# Substitutions in a nanobody designed against an acyl carrier protein

The target was the acyl carrier protein from Acidobacteriota.

Target sequence: METIQQLETIQQHCIKLIATAKKVPPETLSPASTFDEVGLDSLDKVTLAFDVEEAYDIAIPESALATIDNIGAMAAAIQQAVAAKPVTPDSQTSTA

Starting nanobody, numbered sequentially along the chain: EVQLVESGGGLVQAGGSLRLSCVASGITLAGDILAWYRQPPGNERDWVATIKDTRTYRADSVKGRFTVSRDNAKNTLYLQMNSLEPEDTATYYCWDDDHKIWGQGTLVTVSS

In silico complex, binder last:
């Protein structure tokens, strides 16, 4: 339940970023929307990746980005990258 | 005057390497989203690679062979091209996405 809510929050964040970049209403976008359908070219997709990497303090591998062709796939990749963040070997730090 | 100037193109045999430079004048590249594009003969301009700060992404066709980098002190963007193939033959352009400026291009020809 929390994982589904986290994914939905990430999806809405991606929708907001794309809606702002393409100057379209966010309600015209959904997780099923493909980047081709919304008019994102390769540079737009990479710019979105830079934005989300900064916002979530993550890295999206080039191989993963290459397979992401819709908003839902981007959100899932972000969620996976957030879950995979390194932790201190002995314990979780107070800054983590 | 604001401009981007590419250099380093030329004729090279397949399997060879070239390093392209893009020097900016009139603007500062630091912090900008910078990209390399290429236009094969008779085709449209294609995205090759993008860099912001230290983060980079490359087109699938050039992964493992091309590396994009920058030297902010020299106000210069680089493209290191290794394991060149004839399909890499194109005019290569640098692009500053923040200032919306293209360079004039440098021709790379890869012979078999």
């Amino acid at each position: 339940m929390e994982t589904i809510q986290q994914l939905e929050t990430i999806q809405q964040h991606c929708i907001k970023l794309i809606a702002t970049a393409k100057k379209v209403p966010p309600e015209t976008l959904s997780p099923a929307s493909t980047f081709d359908e919304v008019g994102l070219d390769s540079l737009d997709k990479v710019t979105l990746a830079f934005d989300v990497e900064e916002a979530y303090d993550i890295a999206i591998p080039e191989s993963a980005l290459a397979t992401i062709d819709n908003i839902g796939a981007m959100a899932a990749a972000i969620q996976q990258a957030v879950a995979a963040k390194p932790v201190t070997p002995d314990s979780q730090t107070s800054t983590a | 005057e604001v401009q981007l100037v590419e250099s380093g193109g030329g004729l090279v045999q397949a399997g060879g390497s070239l390093r392209l430079s893009c020097v900016a004048s009139g603007i500062t590249l630091a912090g900008d989203i910078l990209a390399w594009y290429r236009q094969p003969p008779g085709n449209e301009r294609d995205w090759v690679a993008t860099i912001k700060d230290t983060r980079t992404y490359r087109a699938d066709s050039v992964k493992g062979r091309f590396t994009v980098s920058r030297d902010n002190a020299k106000n210069t963007l680089y493209l290191q091209m290794n394991s060149l193939e004839p399909e890499d033959t194109a005019t290569y352009y640098c692009w500053d996405d923040d200032h919306k400026i293209w360079g004039q291009g440098t021709l790379v020809t890869v012979s078999s």

All structures and binding effects described here were predicted by computation, and none was measured in a laboratory.

1. The first trial combined R55L/D97G. Binder Arg55, in CDR2, lay against target Phe50, Glu53 and Ala59 and formed a salt bridge with Glu53, while Asp97, in CDR3, touched target Leu43. Against the starting design, the first incumbent, the pair was predicted to lose heavily on binding. The variant could not be placed on the target with confidence. Removing the arginine's charge was a plausible cause, but the glycine may also have contributed.

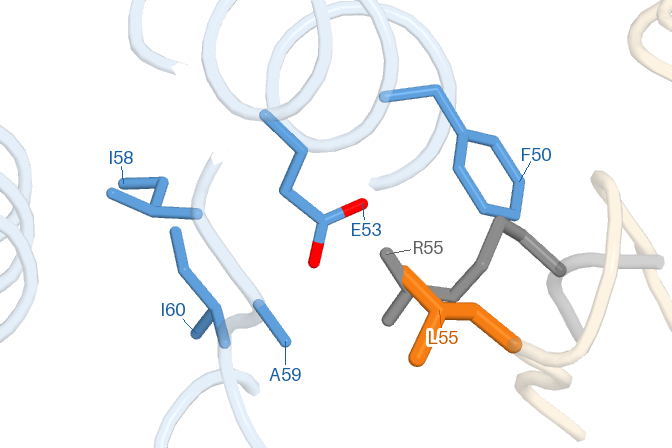
R55L beside target Phe50, Glu53, Ala59 and Ile60, with the old side chain in gray, the new one in orange and target residues in blue. Each close-up shows one of several predicted models, with close polar atoms joined by dashes; the discussion ignores those that don't recur across predictions.

2. D32N/D97N replaced two binder aspartates with their neutral amides. Asp32, in CDR1, had no lasting contact, and Asp97 rested on target Leu43. The pair strengthened the predicted interaction and became the incumbent. Asn32 stayed clear of the target, Asn97 still met Leu43, and binder Arg55 gained a hydrogen bond to the backbone of target Ile60. Shedding negative charge may have suited this acidic target, although neither substitution was tested alone.

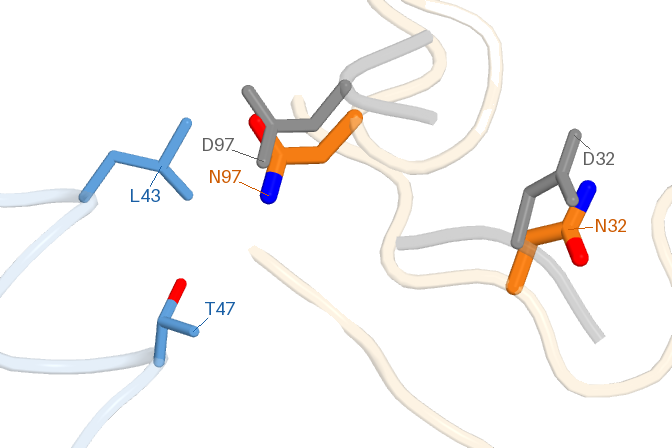
D32N/D97N, shown with target Leu43 and Thr47.

3. T54D placed an acid at a CDR2 position where threonine made no consistent contact. The T54D form was predicted to grip the target about as tightly as the incumbent, and it was not adopted. The aspartate likewise stayed off the target, which probably explained why its charge was tolerated.

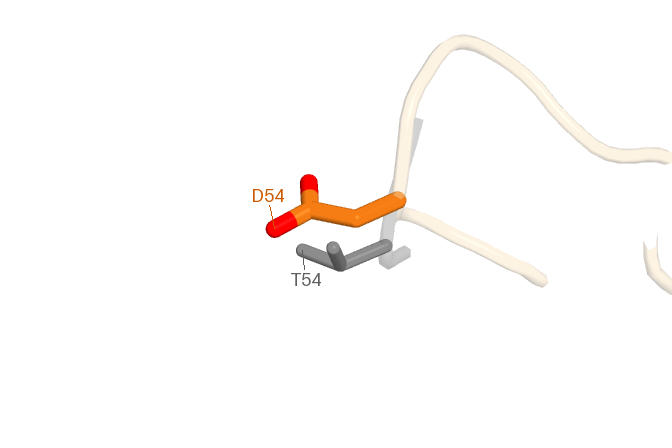
T54D, with no target residue near enough to be drawn.

4. K52L altered CDR2 Lys52, which in the incumbent leaned on target Phe50 and formed a salt bridge with target Glu54. The result was modelled as a looser binder and was set aside. Leucine still reached Phe50 but could not pair with the glutamate, and binder Arg55 lost its hold on target Ala59 and the Ile60 backbone. Hydrophobic contact alone apparently could not replace a side chain that also carried a positive charge.

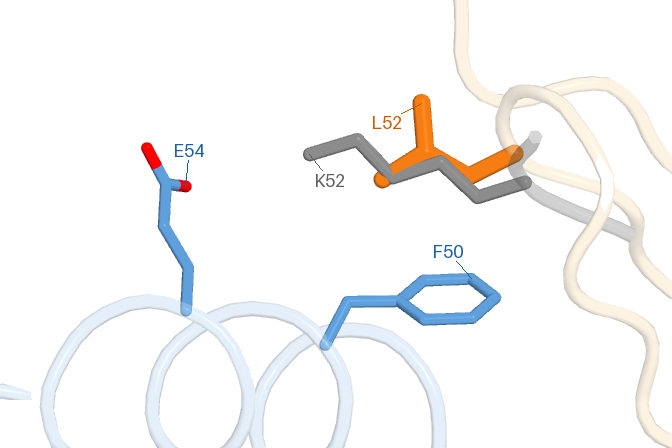
K52L beside target Phe50 and Glu54.

5. Y57H/N97D shrank a CDR2 aromatic ring and restored the aspartate where binder Asn97 touched target Leu43. Tyr57 lay among target Val46, Ala49, Phe50, Glu62 and Leu65, with hydrogen bonds to Glu53 and the Ile60 backbone. The pair was computed to be affinity-reducing. Histidine kept the bond to Glu53 but missed Ala49 and Ile60, and binder Arg55 shifted from target Ala59 and Ile60 toward Glu53. The smaller ring probably filled the site less well, though the returning charge of Asp97, still on Leu43, may have shared the blame.

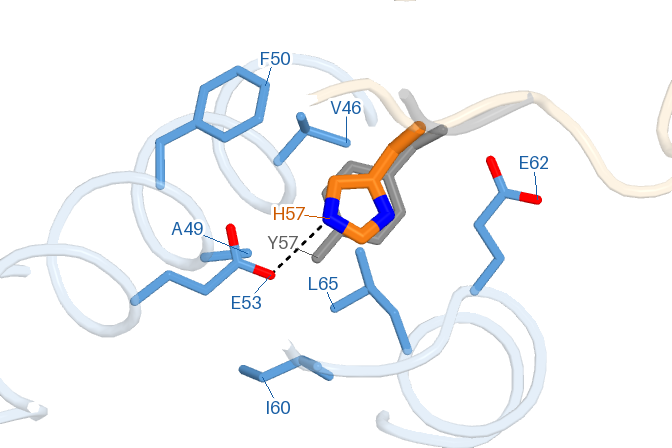
Y57H among target Val46, Ala49, Phe50, Glu53, Ile60, Glu62 and Leu65.

6. T50S/R58T shortened two CDR2 side chains. Binder Thr50 touched target Leu43, Val46 and Phe50, while binder Arg58 lay against target Glu62, holding it by a salt bridge and a backbone hydrogen bond. After these substitutions, the predicted affinity was far lower. Ser50 reached only Phe50, and Thr58 kept only the backbone bond. The missing salt bridge was a likely cause, but this trial could not separate the two changes.

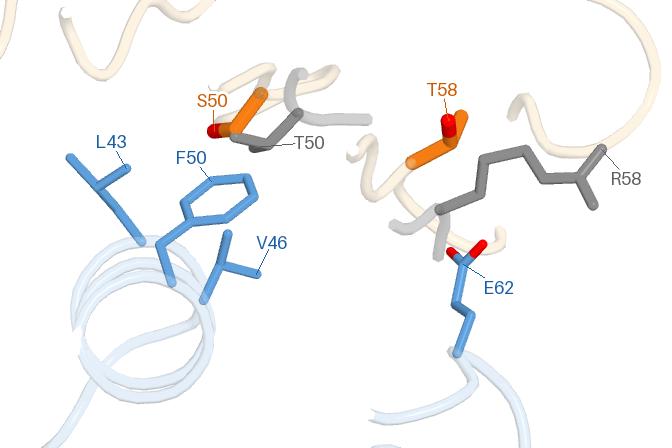
T50S/R58T with target Leu43, Val46, Phe50 and Glu62.

7. T56R/R58F put an arginine at binder Thr56, which only grazed target Glu62, and an aromatic ring in place of Arg58, the glutamate's salt-bridge partner. Against the incumbent, the pair was expected to lose on binding by a wide margin. Both new side chains merely brushed Glu62, the backbone hydrogen bond disappeared, and binder Arg55 left target Ala59. A nearby positive charge seemed unable to stand in for one positioned to pair with the glutamate.

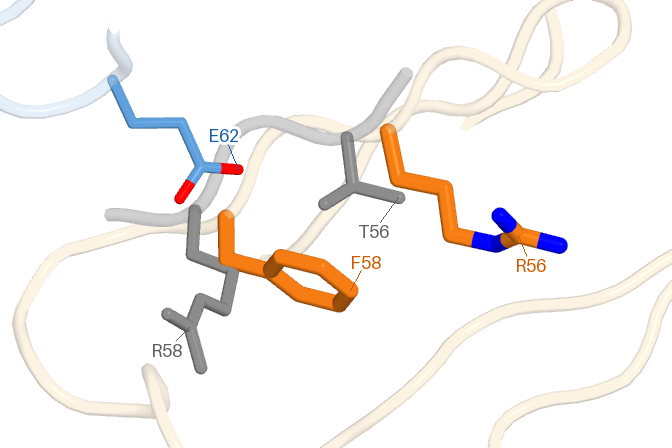
T56R/R58F near target Glu62.

8. R58S changed only the binder arginine that paired with target Glu62. It greatly weakened the predicted interaction. Serine preserved the backbone hydrogen bond but gave up the salt bridge and the packing, and binder Asn97 came away from target Leu43. Because this substitution stood alone, it showed that the arginine side chain mattered, most likely through its reach and charge.

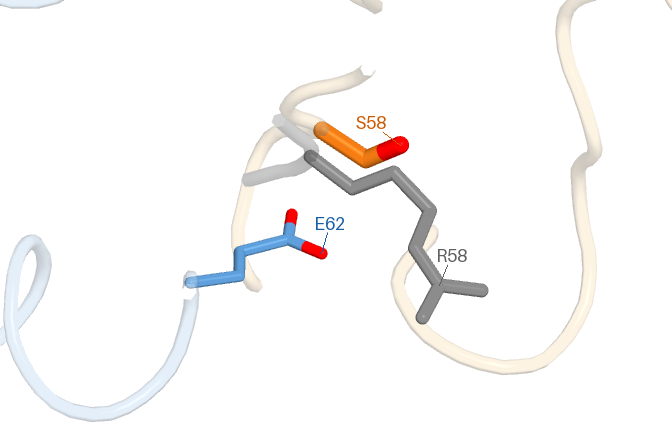
R58S beside target Glu62.

9. D53N neutralized binder Asp53, a CDR2 residue with no stable contact. The D53N form was predicted to grip the target more tightly and became the incumbent. Asn53 made only glancing contact with target Glu54, so relief of repulsion between the two acids was a likelier explanation than any new attraction.

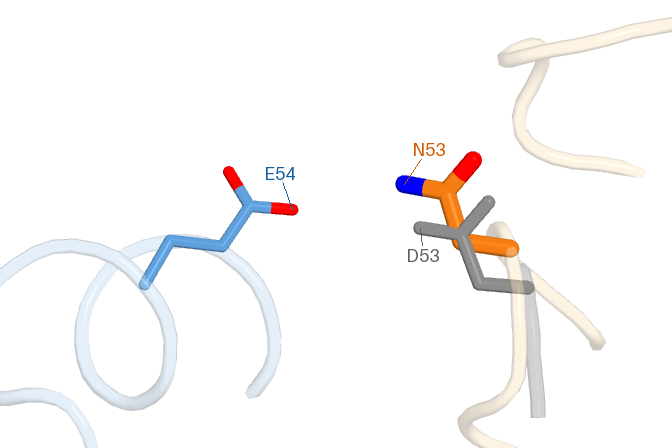
D53N near target Glu54.

10. A30R/T50A added a positive charge at CDR1 Ala30, which had no regular contact, and trimmed binder Thr50, which touched target Leu43, Val46 and Phe50. The result was modelled as a tighter binder, and both substitutions were carried forward. Arg30 stayed off the target and Ala50 touched only Phe50, but binder Ala35, Tyr37 and Trp47 all gained contact with Leu43. The smaller residue may have let that leucine settle against the nanobody, while Arg30 may have attracted the acidic target from a distance. Neither effect was isolated.

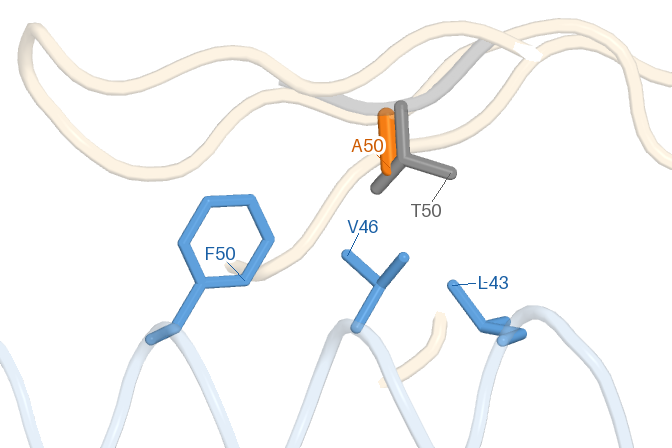
T50A beside target Leu43, Val46 and Phe50.

11. Y57E/R58K replaced both the binder tyrosine seated between target Val46, Phe50 and Leu65 and the arginine paired with target Glu62. The combination was computed to be strongly affinity-reducing. Glu57 retained Val46 and Phe50 but lost the tyrosine's hydrogen bonds and brought its negative charge close to Glu62, while Lys58 found no lasting contact. Binder Lys52 and Arg55 also lost contacts. Repulsion and poorer packing probably loosened CDR2 as a whole.

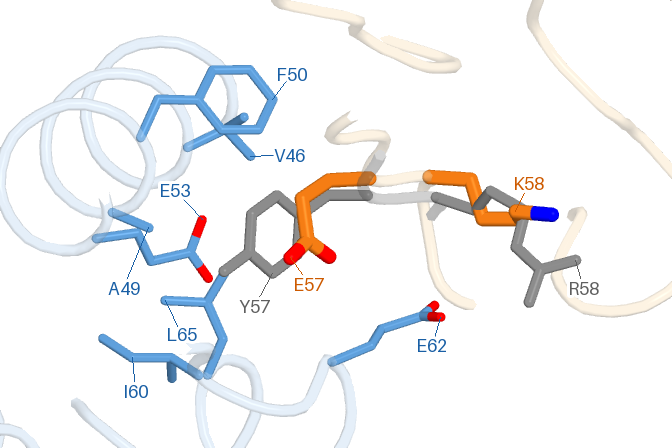
Y57E/R58K among target Val46, Ala49, Phe50, Glu53, Ile60, Glu62 and Leu65.

12. I51V/R58K made two conservative changes, at binder Ile51, which skimmed target Phe50, and at Arg58, the partner of target Glu62. After them, the expected affinity was much lower. Valine skimmed Phe50 as before, whereas lysine kept the backbone bond but formed no salt bridge. Binder Arg55 and Tyr57 also lost their packing against target Ala59 and Glu53, respectively. Positive charge alone seemed insufficient without the arginine's longer, forked side chain, although a cost from the valine could not be excluded.

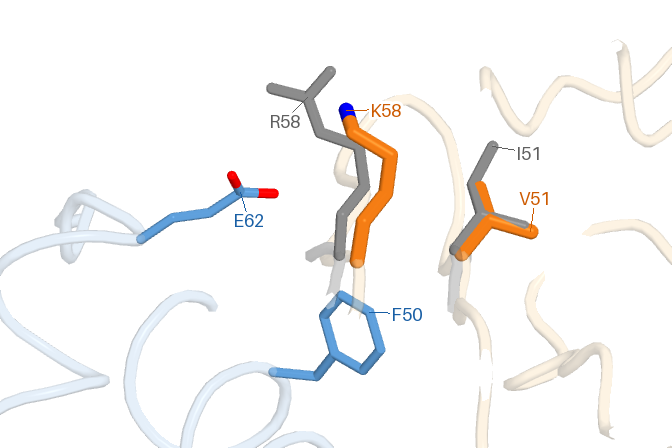
I51V/R58K with target Phe50 and Glu62.

13. I33V/R55H altered CDR1 Ile33, which touched target Thr47 and Phe50, and binder Arg55, which bridged to target Glu53 and bonded to the Ile60 backbone. Against the incumbent, the pair was predicted to lose on binding. Valine no longer reached Thr47. Histidine kept the arginine's packing but offered Glu53 only a hydrogen bond and missed Ile60. Shorter reach at either position could have accounted for the decline.

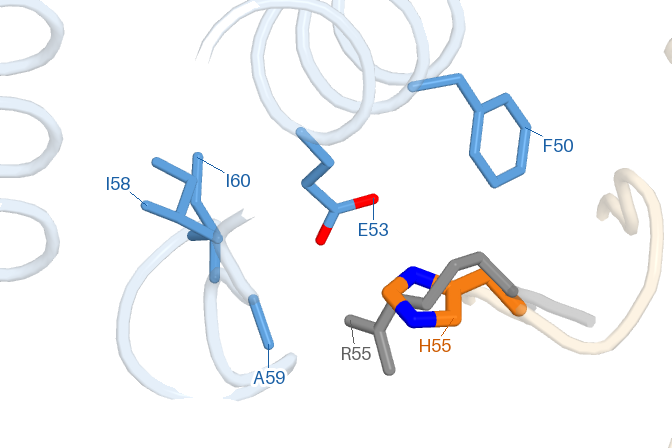
R55H beside target Phe50, Glu53, Ile58, Ala59 and Ile60.

14. I33M/Y57K put flexible side chains in place of binder Ile33, on target Thr47 and Phe50, and binder Tyr57, whose contacts stretched from target Val46 to Leu65. The pair sharply weakened the modelled interaction. Methionine added target Leu43 and Val46, and lysine formed a salt bridge with target Glu53 and kept the Ile60 bond, but lost Ala49 and Glu62. Binder Arg55 gained a bond to the backbone of target Ile58, while binder Ala35 and Trp47 left Leu43. The new contacts apparently could not repay the loss of the ring or the disturbed packing nearby.

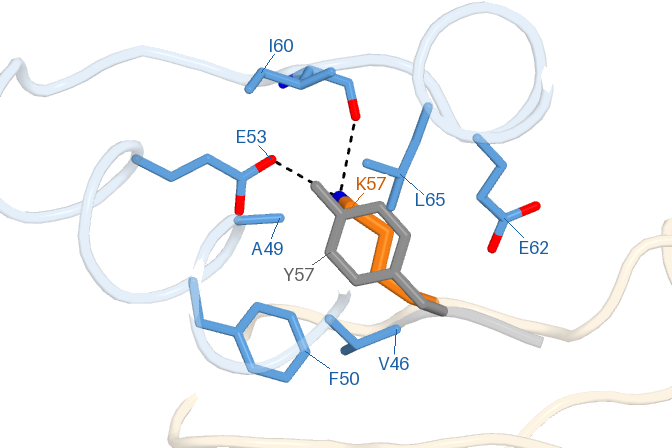
Y57K among target Val46, Ala49, Phe50, Glu53, Ile60, Glu62 and Leu65.

15. R55K/N97F exchanged the binder arginine lying across target Phe50, Glu53 and Ala59 for lysine, and the asparagine on target Leu43 for phenylalanine. This form was predicted to grip the target less tightly. Lysine preserved the salt bridge and the bond to target Ile60 but lost Ala59, and Phe97 met target Thr47 instead of Leu43. Since the polar links survived, altered packing at one or both sites was the likelier cause.

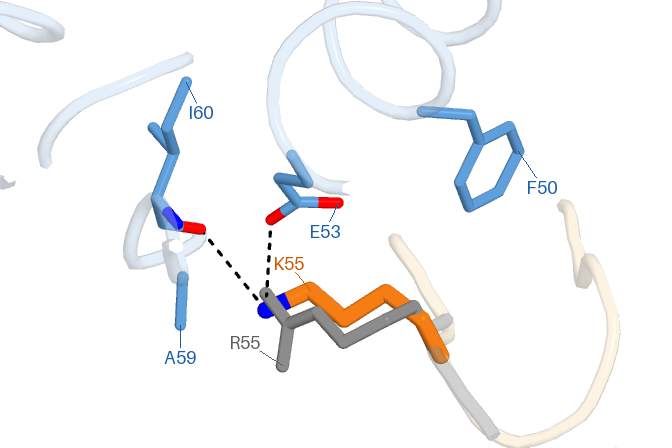
R55K beside target Phe50, Glu53, Ala59 and Ile60.

16. N53Q/R58H lengthened binder Asn53, which lightly touched target Glu54, and replaced the arginine bridging to target Glu62. The result was computed to be a looser binder than the incumbent. Gln53 had no persistent contact, while His58 kept the backbone bond and added a side-chain hydrogen bond to Glu62. That bond may have partly compensated for the salt bridge.

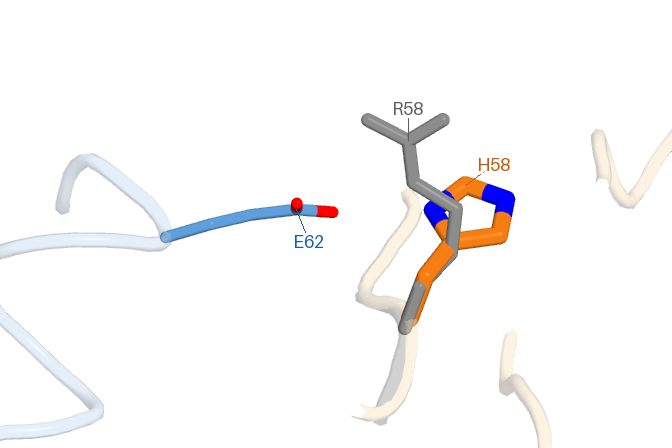
R58H beside target Glu62.

17. A50T/N97H restored threonine where binder Ala50 touched target Phe50 and introduced histidine where Asn97 touched target Leu43. The prediction classed the pair as affinity-reducing. His97 stayed on Leu43 and Thr50 regained target Leu43 and Val46, but binder Ala35, Tyr37 and Trp47 all lost the leucine. This mirrored trial 10 and supported the inference that threonine obstructed a closer fit, although a second substitution was again present.

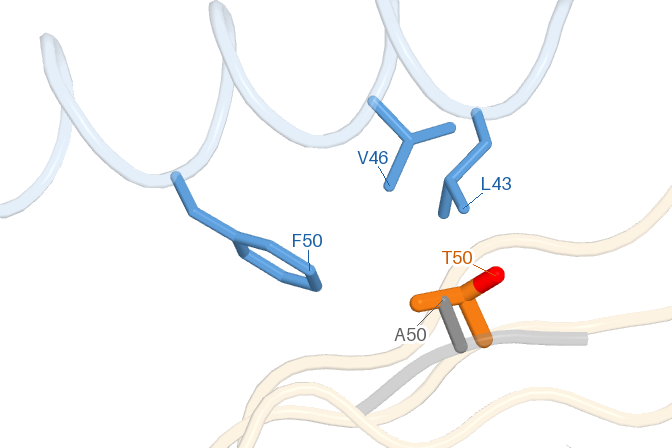
A50T beside target Leu43, Val46 and Phe50.

18. R58N placed a neutral amide where the binder's arginine paired with target Glu62. After this substitution, the predicted affinity was lower, and the incumbent stood. Only the backbone bond to Glu62 remained, and binder Arg55 lost target Ala59. The absent salt bridge again seemed responsible, though the contacts did not clearly explain why the penalty was milder than that of serine in an earlier incumbent.

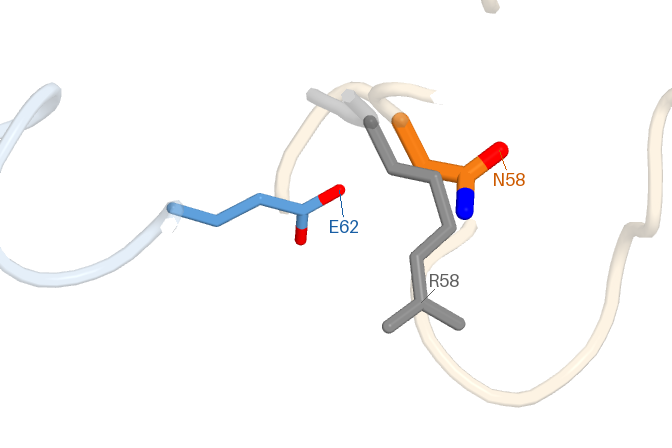
R58N beside target Glu62.

The best design overall came from trial 10 and carried A30R/D32N/T50A/D53N/D97N. It was predicted to bind far better than the starting nanobody, and its interface was modelled with confidence.

Final sequence: EVQLVESGGGLVQAGGSLRLSCVASGITLRGNILAWYRQPPGNERDWVAAIKNTRTYRADSVKGRFTVSRDNAKNTLYLQMNSLEPEDTATYYCWDNDHKIWGQGTLVTVSS

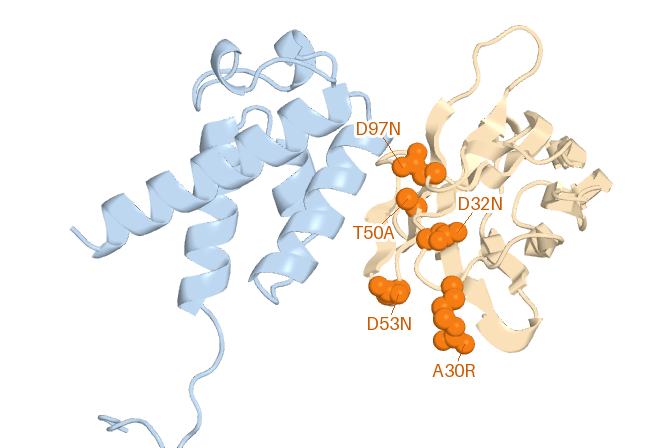
The whole final complex, with the target in pale blue, the binder in pale orange and the side chains that differ from the start as orange spheres.

Taken together, the predictions favored a binder that covered the target's hydrophobic Leu43, Val46 and Phe50 while pairing with the neighboring glutamates. CDR2 carried most of this interface. Binder Tyr57 supplied both a broad aromatic surface and hydrogen bonds, and binder Lys52, Arg55 and Arg58 formed salt bridges with target Glu54, Glu53 and Glu62, respectively. Arginine at position 58 was the best-supported preference, since every variant lacking it fared worse, even those carrying lysine.

Around this core, on the evidence of paired substitutions, the predictions favored isoleucine at binder position 33, asparagine at 97, and a small alanine at 50 that appeared to let Ala35, Tyr37 and Trp47 reach target Leu43. They also favored asparagine over aspartate at binder position 53, although an added acid was tolerated at 54, which stayed off the target. They disfavored acids next to the target's glutamates, replacement of Tyr57 or the salt-bridging residues, and larger side chains that gained contacts of their own while their neighbors lost them.